Engineer: A phenylalanine sits among histidines on the helical side of this site, with a strand alongside. The target is an antibiotic biosynthesis monooxygenase from Chloroflexota, or possibly one domain of it.

The target sequence: MFVVCNRVSIHPDHAPQFEAMFMSRAHKVDQMPGFVSFQLLKPMKASDGYVVMVTWESKEHYHAWLKSESFHQGHSRTGSLPEGTMTSPQTIELYELLEHTRAEVS

The starting nanobody, numbered sequentially rather than by an antibody scheme: QVQLVESGGGLVQAGGSLTLSCVASGRISILLTMGWFRQAPGKEREFVAAIQLQGGPTNYADSVKGRFTISRDDAKNTVYLQMNSLKPEETAVYYCAASFEFTVSRDPKDYDYWGQGTQVTVSS

In silico complex, binder last:
């Protein structure tokens, strides 16, 4: 599996609005071929950033999503956030998932 | 989507210098590598140089090492190719390319977006 992390530094005054945008955004990515999971991580330490983490079955599924109309439409709304919401450019990290151990469900 | 626009090509004497620019526009936050390829008449497109974005490494074709330098201006979303000590055999159309990968690949198939190219002519 292939994991994509988008690290975003968010000004504290705009954090609630940023979070609300993700909670209200249509999760069209979850309908894409090869989608596995989506996670939004809120930092516990102020100097850390938010992390938008999407897991894909493969790197090729991620690339296909980047070229899709769904990706273009979902990301064309980034300008709807207040000016100054992002305090630095986002950082993209790419990972191959080597091990995924889950708790047993009783 | 993503658009790449090259500039800075032209005519230069052998031994001279030229700087190419490639400006990326559109949904550029997904780009992780940018590079330069060139194609002389009757030849296949060949790798020149690449730079991994977000502070990553560079890669150069052996034929240009020490003479060409690839660099990036993050504020302008622009990648540069400084070409020094140019040779007549480096006459070609130079293409900017970009990828969703962090690799500084020499293979054109690993690049997802391409510019229209800029002509460089090195006179003897």

How do they meet?

Analyst: The binder's CDR1 and CDR3 loops reach the target's helical surface, including that phenylalanine, Phe71, and all three CDRs touch the stretch from Gln90 to Leu94. Every structure and outcome here is computed, and nothing is measured. Each design is compared with the template, the best one so far.

Engineer: Take Q54R with F100N. The binder's Gln54 lies against the target's Thr91 and hydrogen-bonds to the Ile92 backbone, while its Phe100 rests on the target's His63, Leu66 and Lys67. Could these substitutions tighten the hold?

Analyst: No, the predicted hold is far looser, with no reliable pose. A backbone bond and a nonpolar contact are both at risk, and the blame can't be divided.

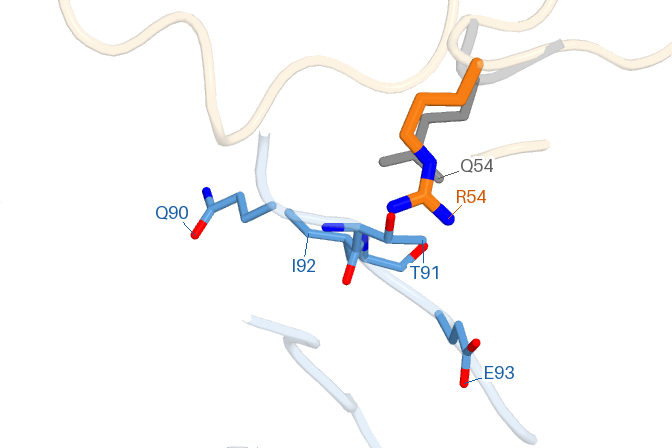
Q54R, overlaid on the template's pose, near the target's Gln90 to Glu93, with the old side chain gray, the new one orange and target residues blue. Each close-up shows one of several predicted models, with close polar atoms joined by dashes; the description keeps to bonds found in a majority of the models.

Engineer: Would S29F with R106E tighten or loosen the grip? The binder's Ser29 hydrogen-bonds to the target's Gln90, and its Arg106 has no lasting contact.

Analyst: Loosen it, by prediction, and the placement becomes uncertain. Phenylalanine lacks serine's hydroxyl, but the charge reversal could also matter.

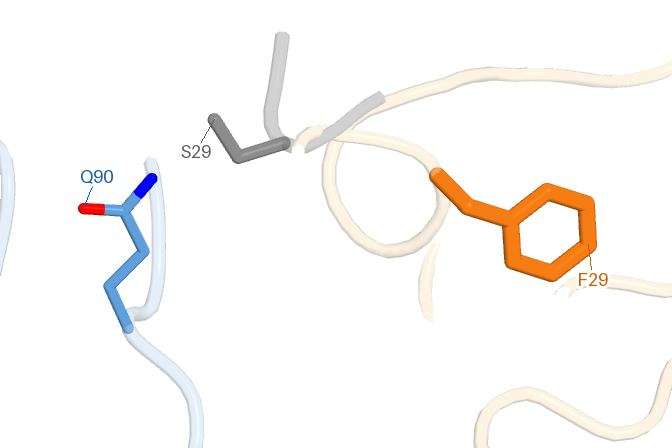
S29F, overlaid on the template's pose, beside the target's Gln90.

Engineer: Does Q54G alone, removing the side chain that meets Thr91 and Ile92, reduce the hold?

Analyst: Yes, the predicted hold is greatly reduced, and no dependable pose emerges. Glutamine's amide probably anchors CDR2 to the strand's backbone.

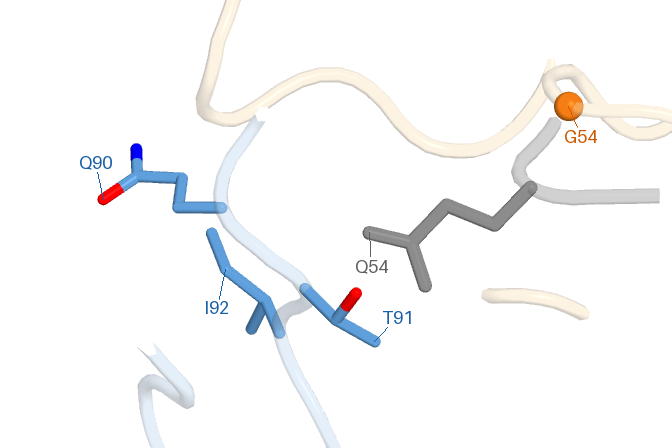
Q54G with the target's Gln90, Thr91 and Ile92.

Engineer: The binder's Leu32 nestles against the target's Ile92 and Leu94. Does L32P improve binding?

Analyst: No, it is predicted to bind far worse, without a settled position. Proline probably covers that hydrophobic pair poorly and may distort CDR1.

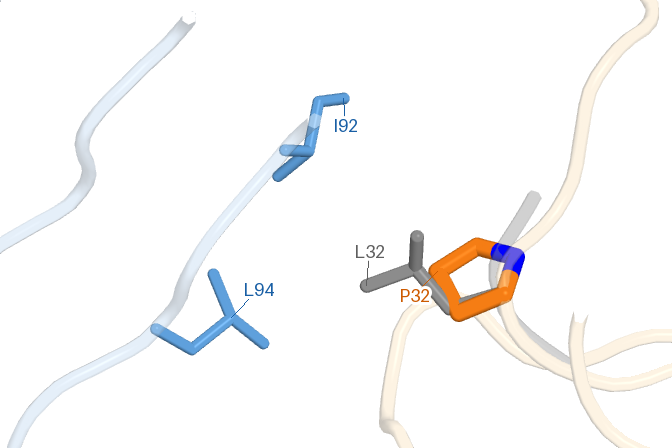
L32P, overlaid on the template's pose, by the target's Ile92 and Leu94.

Engineer: After F100D replaces the ring on His63, Leu66 and Lys67, does the nanobody bind more or less avidly?

Analyst: Much less avidly, the model suggests, and the pose is unresolved. Even with Lys67 nearby, burying a carboxylate against Leu66 is probably costly.

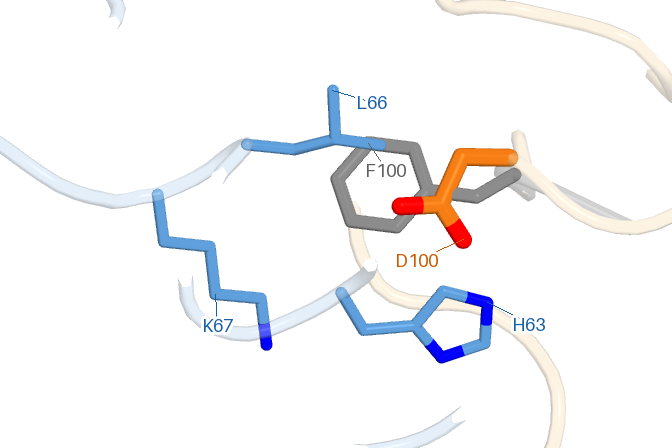
F100D, overlaid on the template's pose, near the target's His63, Leu66 and Lys67.

Engineer: The binder's Arg27 leans on the target's Phe71. Could R27E give a tighter hold?

Analyst: Yes, a tighter predicted hold, so this becomes the template. Glu27 keeps Phe71, reaches the target's His72 and His75, and hydrogen-bonds to His72. The binder's Ser29 also gains a backbone hydrogen bond to Gln90. An acid plausibly suits these histidines better than arginine does.

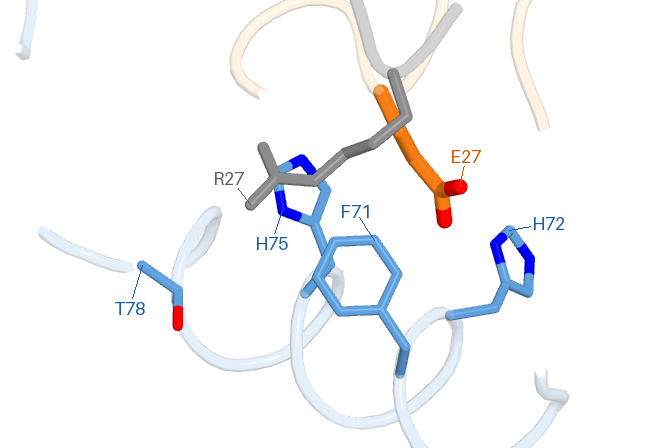
R27E with the target's Phe71, His72, His75 and Thr78.

Engineer: The binder's Phe102 also covers Ile92 and Leu94. Would F102N tighten or loosen the grip?

Analyst: Tighten it, in the model, and it is carried forward. Asn102 only grazes Leu94, while Gln54 now packs against Ile92. Perhaps losing the ring lets CDR2 settle closer, though the contacts don't fully explain the gain.

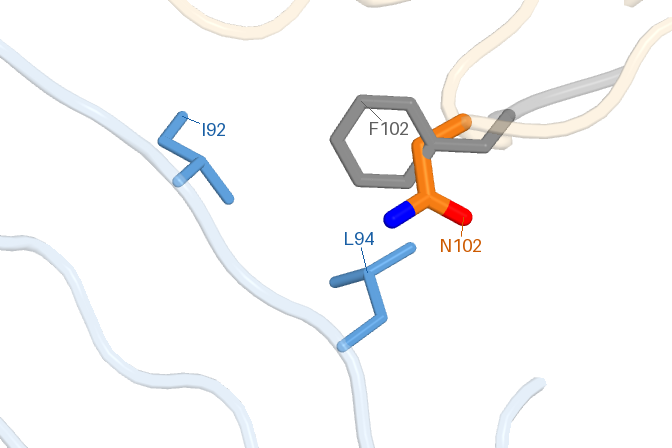
F102N beside the target's Ile92 and Leu94.

Engineer: The binder's Tyr113 just brushes the target's Lys67. Does Y113D reduce the hold?

Analyst: Yes, the computed hold is reduced. Asp113 finds no stable contact, so a nearby lysine doesn't guarantee a salt bridge. Tyrosine may instead be supporting CDR3's shape.

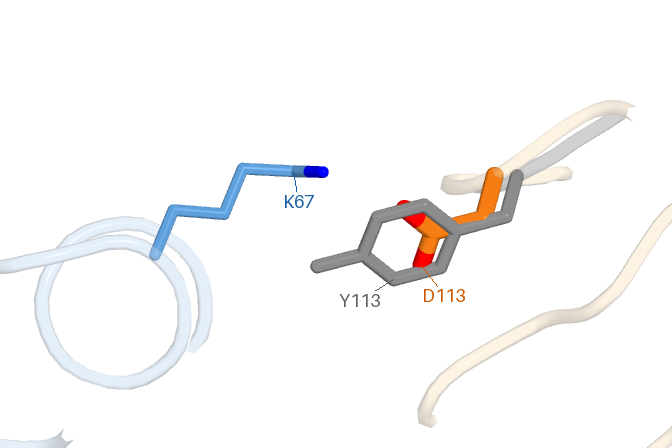
Y113D and the target's Lys67.

Engineer: Do E27M and I30K together improve binding? Glu27 touches Phe71 and bonds to His72, and the binder's Ile30 sits on Leu66 and Phe71.

Analyst: No, predicted binding is far worse. Met27 touches His72 and His75 without the hydrogen bond, and Lys30 lies against Leu66, Phe71 and Ile92. Either the lost bond or a charge in that greasy patch could outweigh the salt bridge gained between the binder's Asp112 and Lys67.

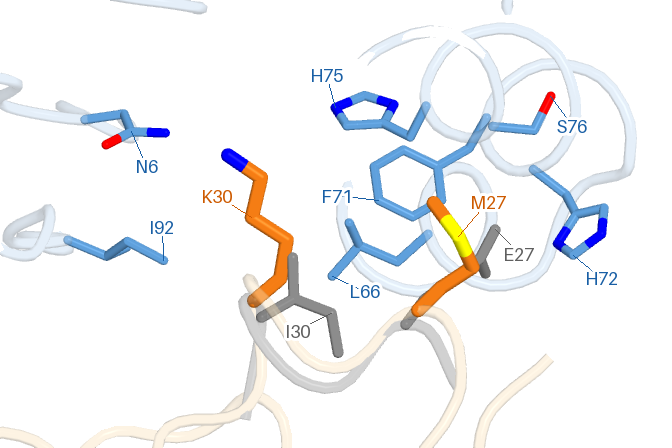
I30K and E27M with the target's Asn6, Leu66, Phe71, His72, His75, Ser76 and Ile92.

Engineer: After Y113W enlarges the ring that skims Lys67, is binding more or less avid?

Analyst: Far less avid, according to the prediction. Trp113 makes no persistent target contact. The interface doesn't explain so large a loss, but an aromatic ring alone seems insufficient.

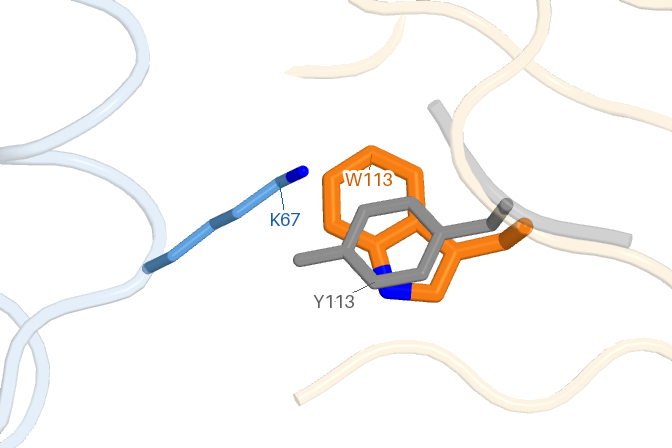
Y113W and the target's Lys67.

Engineer: Could L32H, replacing the leucine on Ile92 and Leu94, give a tighter hold?

Analyst: No, a far looser one is predicted, with no convincing pose. A flat, polar ring is probably a poor match for those aliphatic side chains.

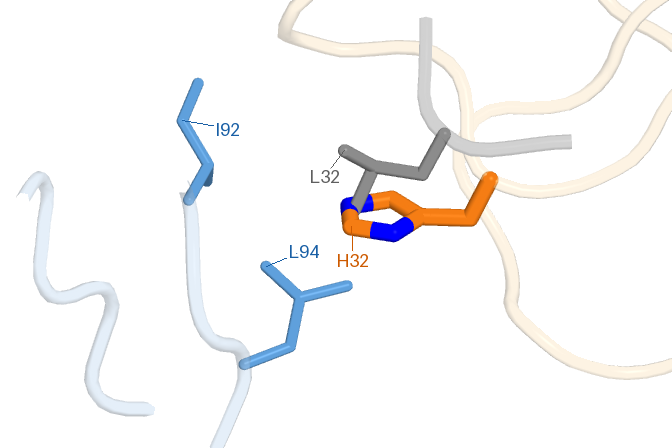
L32H by the target's Ile92 and Leu94.

Engineer: Would F100L with E101D tighten or loosen the grip? Phe100 covers His63, Leu66 and Lys67. The binder's Glu101 lies against the target's Lys59 and His63, with a salt bridge to the first and a hydrogen bond to the second.

Analyst: Tighten it, as modelled, and both join the template. Leu100 keeps His63 and Leu66, and Asp101 keeps both polar bonds. Elsewhere, Glu27 leaves Phe71 and Ser29 loses its backbone bond to Gln90. Smaller side chains of similar chemistry may fit the helix more snugly, though neither earns separate credit.

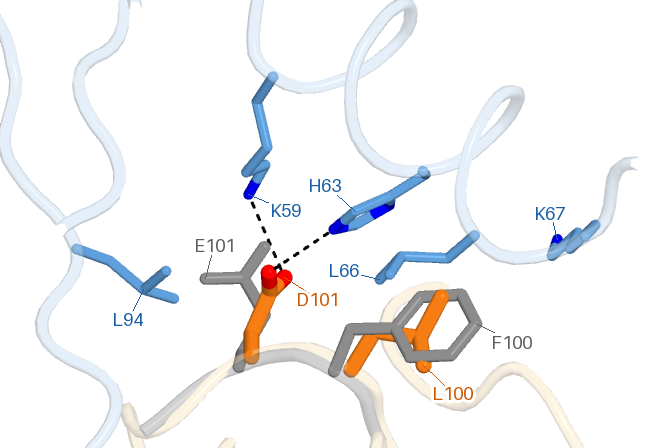
F100L and E101D with the target's Lys59, His63, Leu66, Lys67 and Leu94.

Engineer: Does Q52D with D112E reduce the hold? The binder's Gln52 has no regular target contact, and its Asp112 now forms a salt bridge with Lys67.

Analyst: No, the predicted hold becomes firmer, and both are kept. Asp52 still has no steady partner, and Glu112 only skims His63 and Lys67. With the salt bridge gone, the contacts don't account for the improvement.

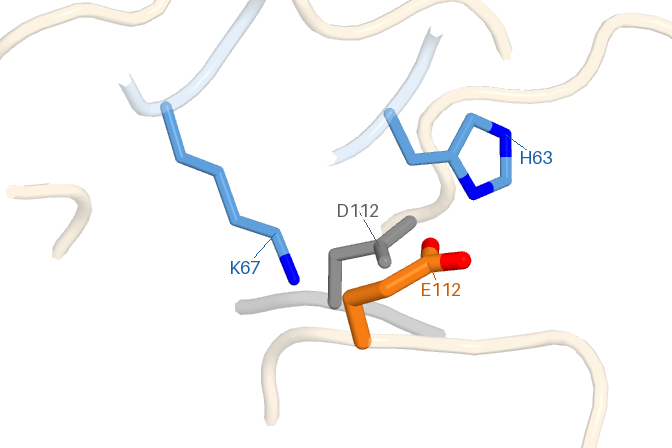
D112E near the target's His63 and Lys67.

Engineer: Gln54 now packs against Thr91 and Ile92 and retains its backbone bond. Does Q54W improve binding?

Analyst: No, computed binding is far worse, and no trustworthy pose remains. Tryptophan's bulk probably can't reproduce the amide's fit against the strand.

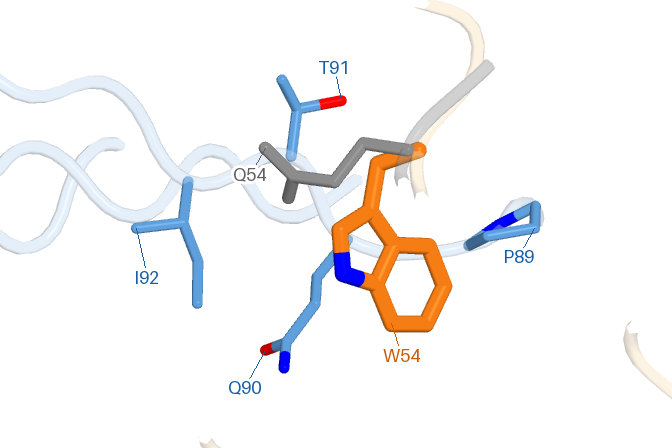
Q54W with the target's Pro89, Gln90, Thr91 and Ile92.

Engineer: Ile30 rests on Leu66 and Phe71, and Tyr113 grazes Lys67. After I30V with Y113H, is binding more or less avid?

Analyst: Less avid, the model indicates. Val30 keeps both partners, while His113 has no consistent contact. Valine may fill the space less well, but the other replacements of Tyr113 also lose ground, so either could be responsible.

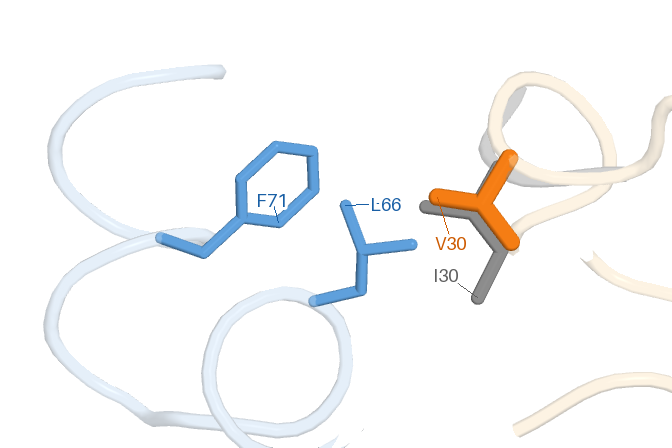
I30V against the target's Leu66 and Phe71.

Engineer: Could E27D with L100K tighten the hold? Glu27 bonds to His72, and Leu100 sits on His63 and Leu66.

Analyst: No, the predicted hold is far looser, with no clear pose. Aspartate may fall short of His72, and lysine brings charge toward Leu66, but their effects can't be separated.

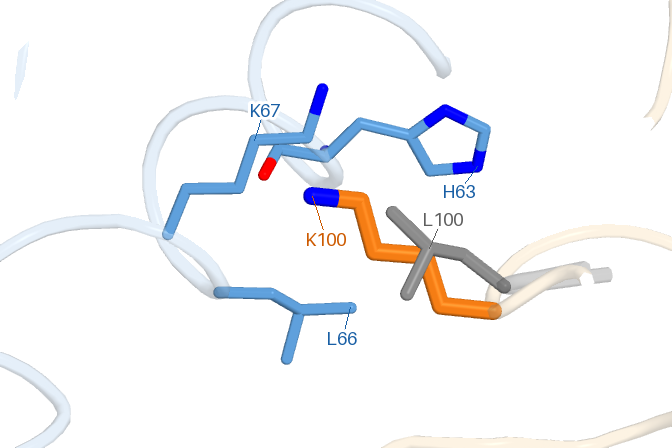
L100K, overlaid on the template's pose, near the target's His63, Leu66 and Lys67.

Engineer: Asp101 pairs with Lys59 and hydrogen-bonds to His63. Would D101P tighten or loosen the grip?

Analyst: Loosen it sharply, by prediction, leaving the pose in doubt. Proline's side chain can make neither bond and may also bend CDR3.

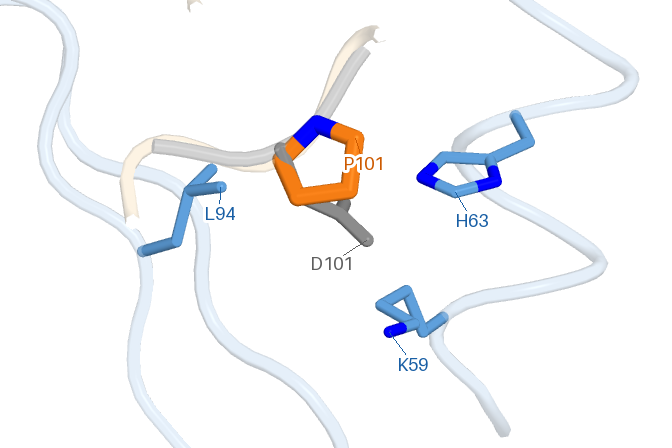
D101P with the target's Lys59, His63 and Leu94.

Engineer: Does L32D, in place of the leucine against Ile92 and Leu94, reduce the hold?

Analyst: Yes, the modelled hold is much reduced, with no secure placement. As with proline and histidine, the likely problem is losing leucine's nonpolar fit, here compounded by charge.

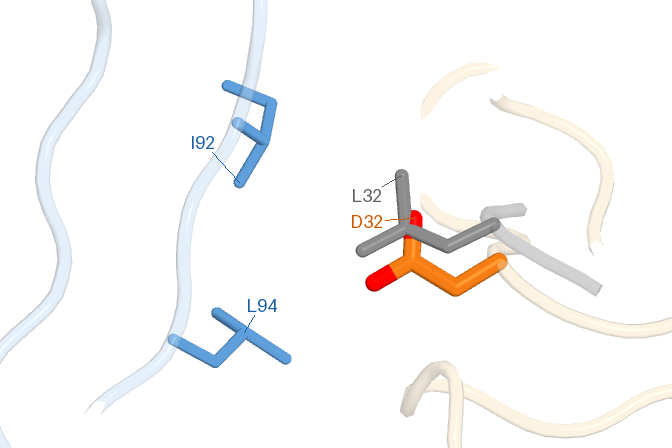
L32D by the target's Ile92 and Leu94.

Engineer: Does Q54F, replacing the glutamine that lies on Thr91 and bonds to the Ile92 backbone, improve binding?

Analyst: No, it is expected to bind far worse, and the model can't place it reliably. Phenylalanine offers no side-chain hydrogen bond. Together with glycine and tryptophan, it suggests that this position needs the amide.

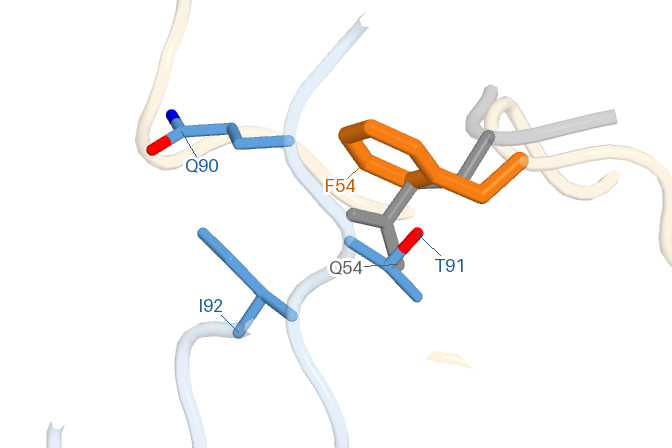
Q54F with the target's Gln90, Thr91 and Ile92.

Engineer: Which design is best overall?

Analyst: The one carrying R27E, Q52D, F100L, E101D, F102N and D112E. It is predicted to bind far better than the start, with a confidently modelled interface.

Its sequence: QVQLVESGGGLVQAGGSLTLSCVASGEISILLTMGWFRQAPGKEREFVAAIDLQGGPTNYADSVKGRFTISRDDAKNTVYLQMNSLKPEETAVYYCAASLDNTVSRDPKDYEYWGQGTQVTVSS

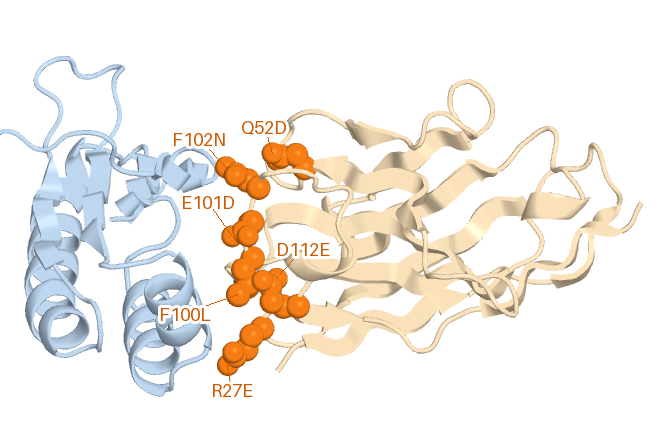
The whole final complex, target pale blue and binder pale orange, with side chains that differ from the start as orange spheres.

Engineer: So what does this target want from a binder?

Analyst: The predictions favor a nonpolar center with well-placed polar anchors. In the center, the binder's Ile30 covers the target's Leu66 and Phe71, Leu32 covers Ile92 and Leu94, and Leu100 meets His63 and Leu66. Around it, the binder's Gln54 bonds to the Ile92 backbone, Glu27 to His72, and Asp101 to Lys59 and His63. Beside Leu94, the small Asn102 is preferred to phenylalanine.

They argue against charge in the center, proline at binder positions 32 and 101, and replacing Gln54 with either glycine or a ring. They also favor keeping Tyr113, even though it scarcely meets the target.